# Swapping side chains on a minibinder for a Rhizoctonia solani protein

The target was the GmrSD restriction endonucleases C-terminal domain-containing protein from Rhizoctonia solani.

Target sequence: MYLNYLFALATLAAASPLGLDSGVGRRALPSPVDTAVAKQYLAELVVAQPVLSPPYDRKKFPHWISTGGKCDTRELVLYRDGQNVTRDSECRAVAGTWFSEYDGKSWTNALDLDIDHVVPLKEGWVSGAWNWTTERRRMFANDLVRPQLIAVTDRVNQAKGDKDPATWMPPLISYHCTYIRAWIEVKHFYELAVHPAEKDALVNYLSKCESPAFASDELVMGPDM

Starting minibinder sequence: MTELEKKLTEFGMKVFIKSQKKPPTEKIKAQTRNQFAGLVKLFLEAPDMTEEKVKKILKFQFQ

However plausible they look, the structures and binding effects described here were computed, not measured.

## Glu45→Val

Glu45→Val, in the binder's second helix, was predicted to disfavor binding. The glutamate had formed a salt bridge with target Arg27, rested against target Tyr79 and hydrogen-bonded through its backbone to target Arg87. The candidate could not be placed reliably, so its contacts were unknown, though a short, branched valine may suit this helical site poorly. The starting design remained the incumbent, the best so far.

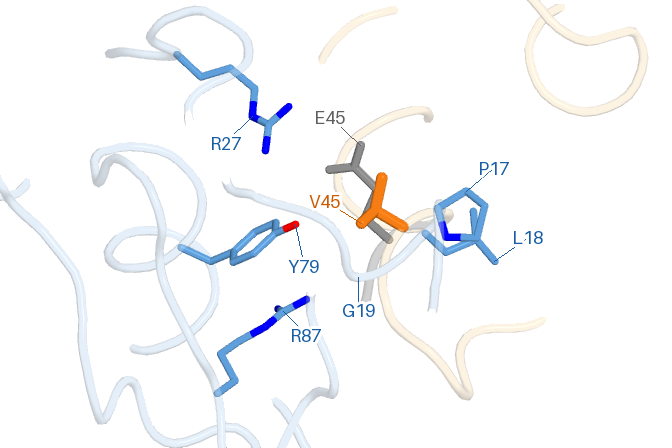
Glu45→Val laid onto the earlier pose, with the old side chain gray, the new one orange, and target residues including Arg27, Tyr79 and Arg87 blue. Dashes in these pictures mark polar contacts in a single prediction; some don't hold up in repeat predictions, and the text doesn't count them.

## Ile57→Phe

Ile57→Phe gave a far better predicted binder. From the third helix, isoleucine had reached only target Thr67, whereas phenylalanine met target Ile65, Thr67, Thr73 and Leu144. The larger ring probably filled this partly hydrophobic patch more completely.

The pose also shifted, bringing binder Leu42 against target Leu76 and binder Phe43 against target Thr67, while some contacts elsewhere fell away. This candidate became the incumbent.

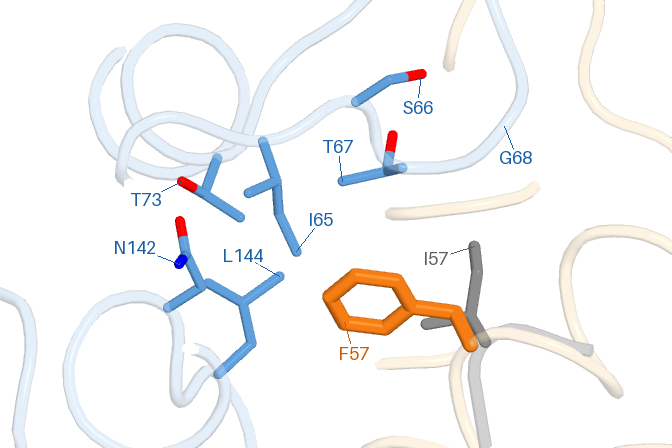
Ile57→Phe among target Ile65, Thr67, Thr73 and Leu144.

## Lys27→Asn + Pro47→Asp

Lys27→Asn + Pro47→Asp was computed to be strongly affinity-reducing. In the second helix, binder position 27 traded a salt bridge with target Asp34 for a hydrogen bond. In a binder loop, Pro47 had touched target Lys70 and Cys91, while Asp47 hydrogen-bonded to the backbone of target Gly69, Lys70 and Cys71 in a shifted pose.

Losing the charge pair or proline's rigidity may have outweighed the new bonds, but neither swap was tested alone. Both were dropped.

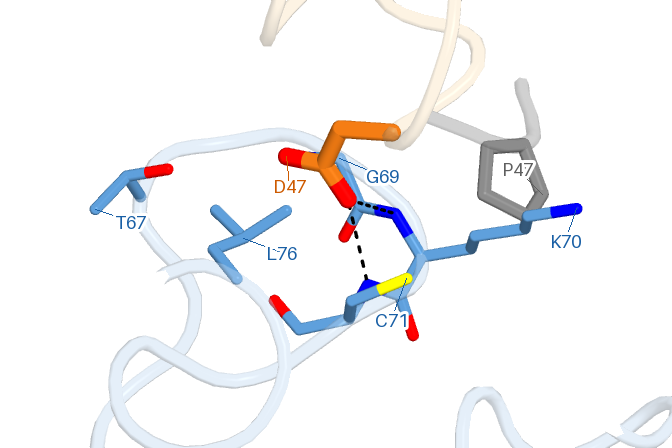
Pro47→Asp near target Gly69, Lys70 and Cys71, with the old binder laid onto the new pose.

## Lys53→Asp + Gln63→Leu

With Lys53→Asp + Gln63→Leu, predicted affinity worsened sharply. Binder position 53, in the third helix, stayed against target Gly68 but lost its hydrogen bond to that residue's backbone. At the binder's tail, Leu63 settled against target Glu135, which glutamine had only grazed. Binder Phe57 also lost touch with target Ile65 and Thr73. The damage could not be assigned to either swap, and the incumbent stood.

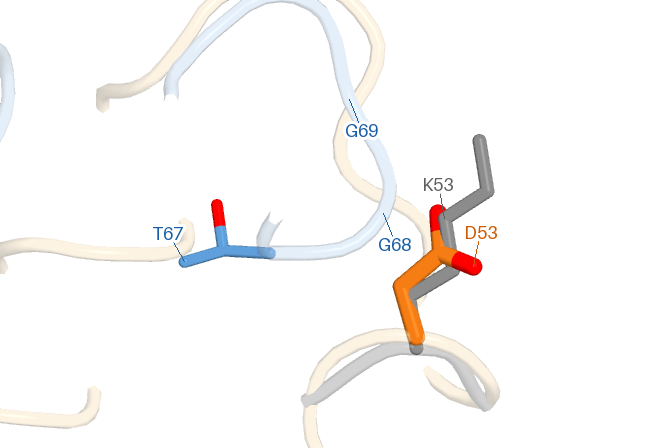
Lys53→Asp beside target Thr67, Gly68 and Gly69.

## Gln31→His + Gln63→Leu

Gln31→His + Gln63→Leu was worth a look, because it improved predicted binding. Gln31, in the binder's second helix, had no consistent partner. Histidine lay against target Pro32 and Val33 and hydrogen-bonded to target Glu185, which also gained a bond from binder Gln35.

Leu63, like the glutamine before it, only brushed the target. That made histidine, with its flat face and polar nitrogens, the likelier contributor, although this candidate did not separate the two. Both swaps were carried forward.

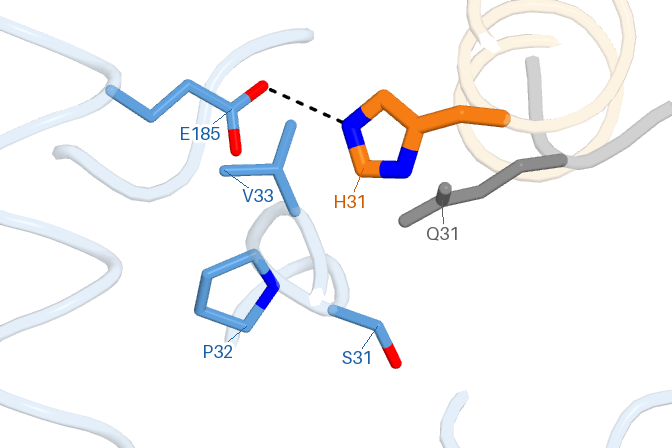
Gln31→His with target Ser31, Pro32, Val33 and Glu185.

## Leu63→Asn

Leu63→Asn, at the binder's C-terminus, had a neutral influence on predicted binding. Leucine had skimmed target Glu135, Arg136 and Met139, and asparagine made similarly faint contact with Glu135 and Met139. With so little surface engaged, polarity apparently mattered little. The incumbent kept Leu63.

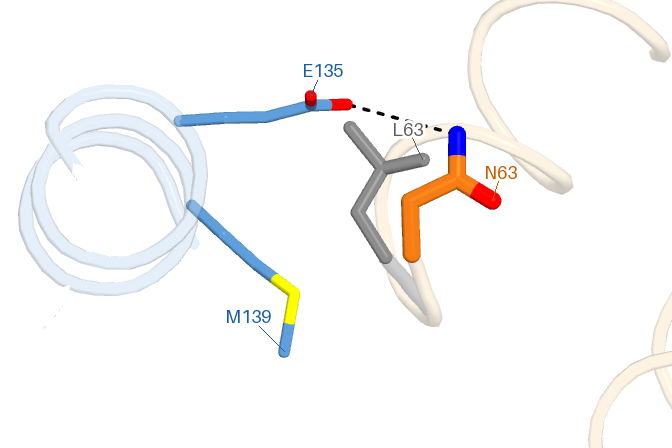
Leu63→Asn near target Glu135 and Met139.

## Leu63→Trp

Leu63→Trp brought no real change in predicted binding. The big ring leaned on target Glu135, while binder Gln61 lost its hydrogen bond to the backbone of target Leu144 and its contact with target Val145. Extra bulk at the tail seemed to offer no net benefit, and leucine stayed.

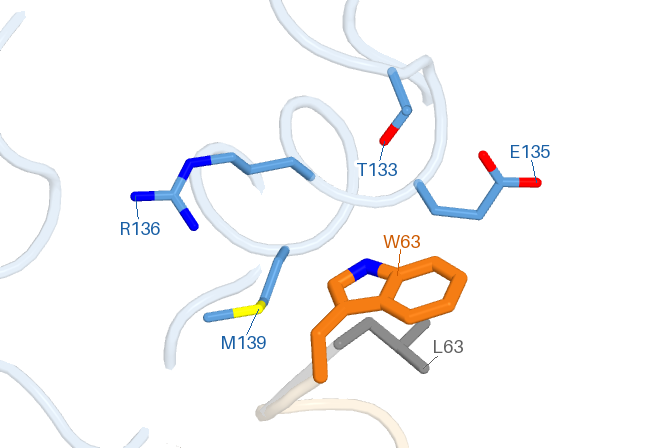
Leu63→Trp alongside target Thr133, Glu135, Arg136 and Met139.

## Gln35→Tyr

Gln35→Tyr came out as affinity-reducing in the predictions. From the second helix, glutamine had touched target Val145 and hydrogen-bonded to target Glu185 and the backbone of target Ser31. Tyrosine kept those interactions and added packing against target Pro30 and Glu185.

One helical turn away, however, binder His31 lost its contact with target Pro32 and its bond to Glu185, bonding instead to the target's Ser31 backbone. The ring may have gained its contacts at its neighbor's expense, and it was not kept.

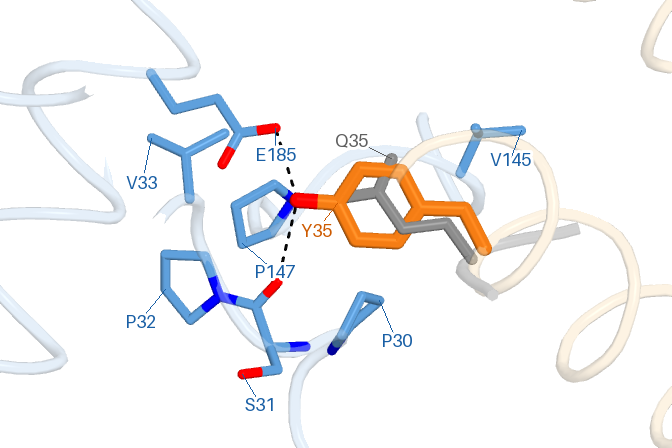
Gln35→Tyr amid target Pro30, Ser31, Val145 and Glu185.

## Phe57→Ile

After Phe57→Ile, modelled affinity for the target worsened. In the incumbent, the ring had spanned target Ile65, Thr67 and Leu144, and restoring isoleucine left only Thr67. This matched the earlier comparison in the opposite direction and suggested that the site needed reach as well as hydrophobicity. Phe57 was retained.

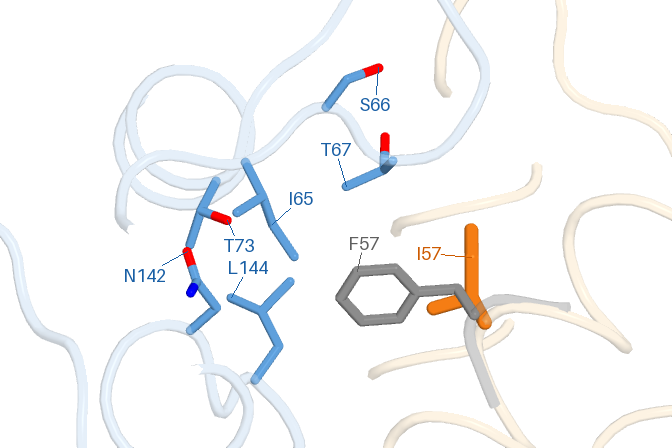
Phe57→Ile facing target Ile65, Thr67 and Leu144.

## Gln35→His + Leu63→Asn

Gln35→His + Leu63→Asn deserved a look, because it impaired predicted binding. His35 kept the bond to the backbone of target Ser31 and touched target Pro30, but gave up target Val145 and Glu185. Asn63 remained at the fringe of the interface.

Since Leu63→Asn alone had been neutral, position 35 was the probable cause. As with tyrosine, a ring there came with the loss of the bond between binder His31 and target Glu185. The incumbent held.

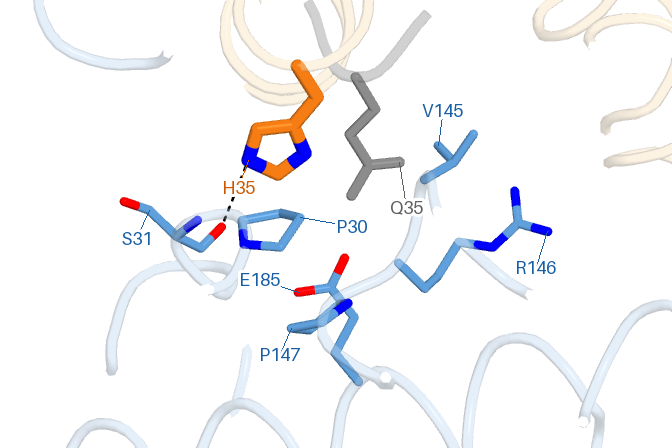
Gln35→His with target Pro30, Ser31, Val145 and Glu185.

## Phe36→Ile

Phe36→Ile, in the second helix, was predicted to favor binding. Phenylalanine had sat against target Val145 and isoleucine hardly reached it, so the local contacts did not explain the gain.

Farther away, binder Gln61 gained a hydrogen bond to the backbone of target Val145. Binder Leu63 met target Met139 and bonded through its own backbone to target Arg136, while binder Phe43 lost target Leu144. Perhaps the smaller side chain let the binder's C-terminal end seat better. This candidate became the incumbent.

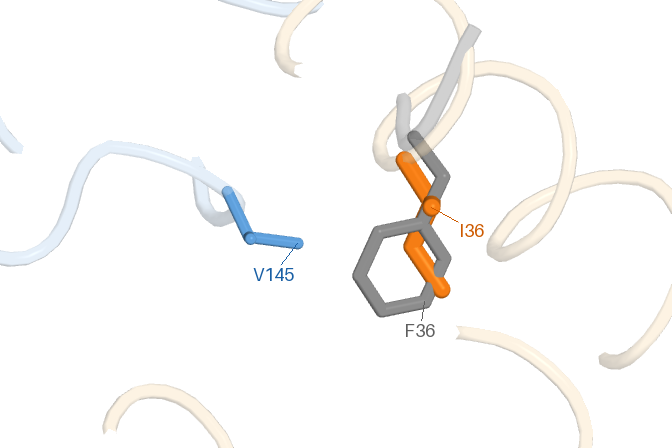
Phe36→Ile next to target Val145.

## Gln35→Tyr + Gln61→His

Gln35→Tyr + Gln61→His made a far worse predicted binder. Gln35 had linked target Ser31 and Glu185, and Gln61, in the third helix, had hydrogen-bonded to the backbone of target Asn142, Leu144 and Val145. No trustworthy pose emerged to show what replaced these contacts.

Tyr35 had already fared poorly alone, and histidine may have been unable to reproduce Gln61's bonds, but its share of the loss was unknown. Neither swap was kept.

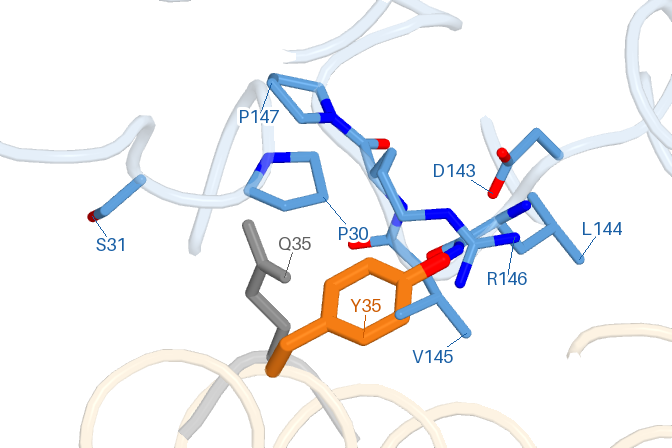
Gln35→Tyr laid onto the earlier pose, near target Pro30, Ser31 and Val145.

## Ile36→Val + Pro47→Glu

Ile36→Val + Pro47→Glu was computed to be affinity-neutral. Valine, like isoleucine, only grazed target Val145, consistent with a smaller hydrophobic residue being enough there. In the binder's loop, glutamate gave up proline's contact with target Cys71 and found no lasting partner. Proline thus appeared dispensable, at least in this pairing. The incumbent was unchanged.

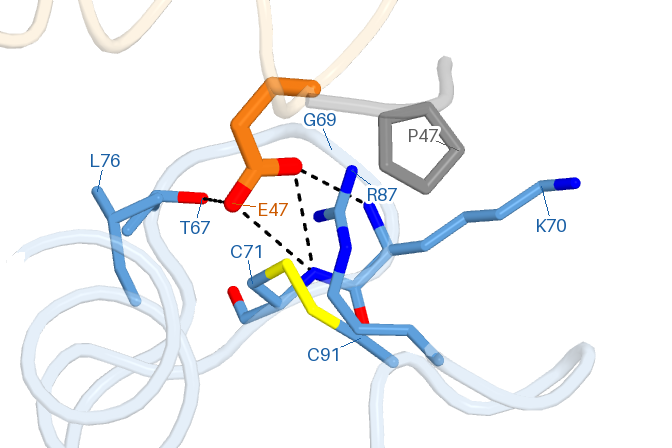
Pro47→Glu near target Lys70, Cys71, Arg87 and Cys91.

## Lys53→Asp

With Lys53→Asp alone, predicted affinity was maintained. Aspartate again stayed against target Gly68 without lysine's hydrogen bond to its backbone, suggesting that the bond was not essential.

This candidate carried both Asp53 and Leu63, the pair that had done so badly before His31 and Ile36 were present. The surrounding sequence seemed to matter, though the contacts did not settle why. The incumbent kept Lys53.

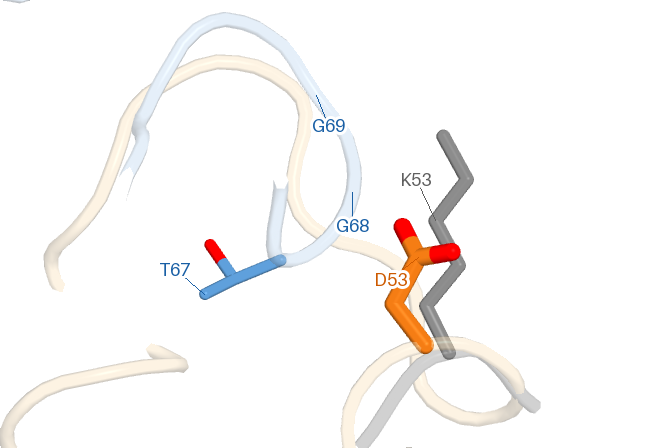
Lys53→Asp with target Thr67, Gly68 and Gly69.

## Lys53→Met + Leu63→Gln

Lys53→Met + Leu63→Gln merited a look, because it scarcely moved predicted binding. Methionine preserved the packing against target Gly68 without the hydrogen bond. Gln63 bonded to target Glu135 but gave up leucine's contacts with target Arg136 and Met139. Both positions looked tolerant, although opposing effects could have cancelled, and neither swap was adopted.

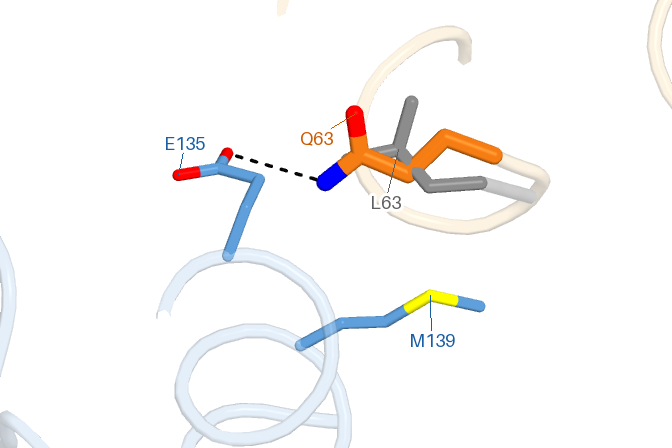
Leu63→Gln beside target Glu135 and Met139.

## Glu45→Gln

Glu45→Gln had a neutral influence on modelled binding. Glutamine kept both the packing against target Tyr79 and the bond from its own backbone to target Arg87. The starting salt bridge to target Arg27 was already absent from the incumbent. Set beside the valine result, this hinted that side-chain length or helix compatibility mattered more than charge, although the backgrounds differed. Glu45 stayed.

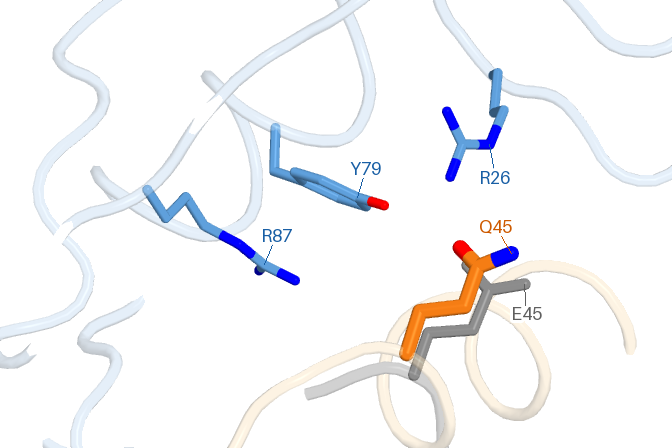
Glu45→Gln near target Arg26, Tyr79 and Arg87.

## What this target wants from a binder

The best design was the candidate produced by Phe36→Ile. It carried Gln31→His + Phe36→Ile + Ile57→Phe + Gln63→Leu and was predicted to bind far better than the start, with a confidently modelled interface.

Final sequence: MTELEKKLTEFGMKVFIKSQKKPPTEKIKAHTRNQIAGLVKLFLEAPDMTEEKVKKFLKFQFL

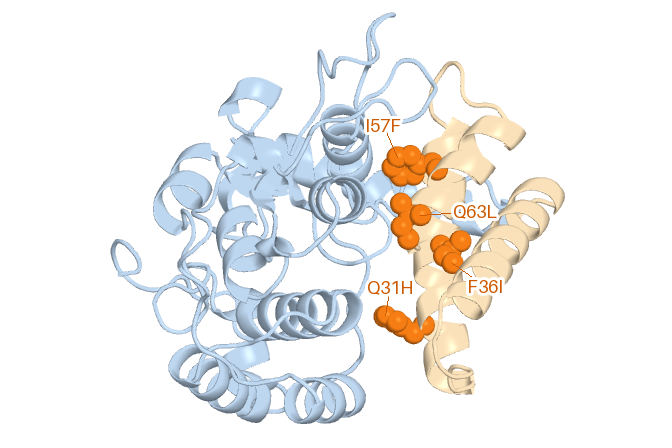
The final complex, with the target pale blue, the binder pale orange and the side chains that differ from the start as orange spheres.

The predictions most clearly favored phenylalanine at binder position 57, where the ring reached target Thr67 and Leu144. Binder Leu39, Leu42, Phe43, Phe60 and Phe62 supplied further hydrophobic packing, though none was varied. At position 36, the smaller isoleucine was preferred to phenylalanine.

The favored polar arrangement had binder His31 and Gln35 both bonding to target Glu185. It also included binder Lys27 paired with target Asp34, and binder Gln61 bonding to the target backbone around Leu144. Those two looked worth preserving, although each was changed only alongside another swap. Binder position 45 accepted glutamate or glutamine against target Tyr79, and positions 47, 53 and 63 were fairly permissive in the later designs.

The predictions argued against rings at binder position 35, valine at 45, isoleucine at 57 and the combination of Asn27 with Asp47. They also disfavored Asp53 with Leu63 when His31 and Ile36 were absent. More contacts at one residue did not guarantee better predicted binding, particularly when a neighbor lost its own.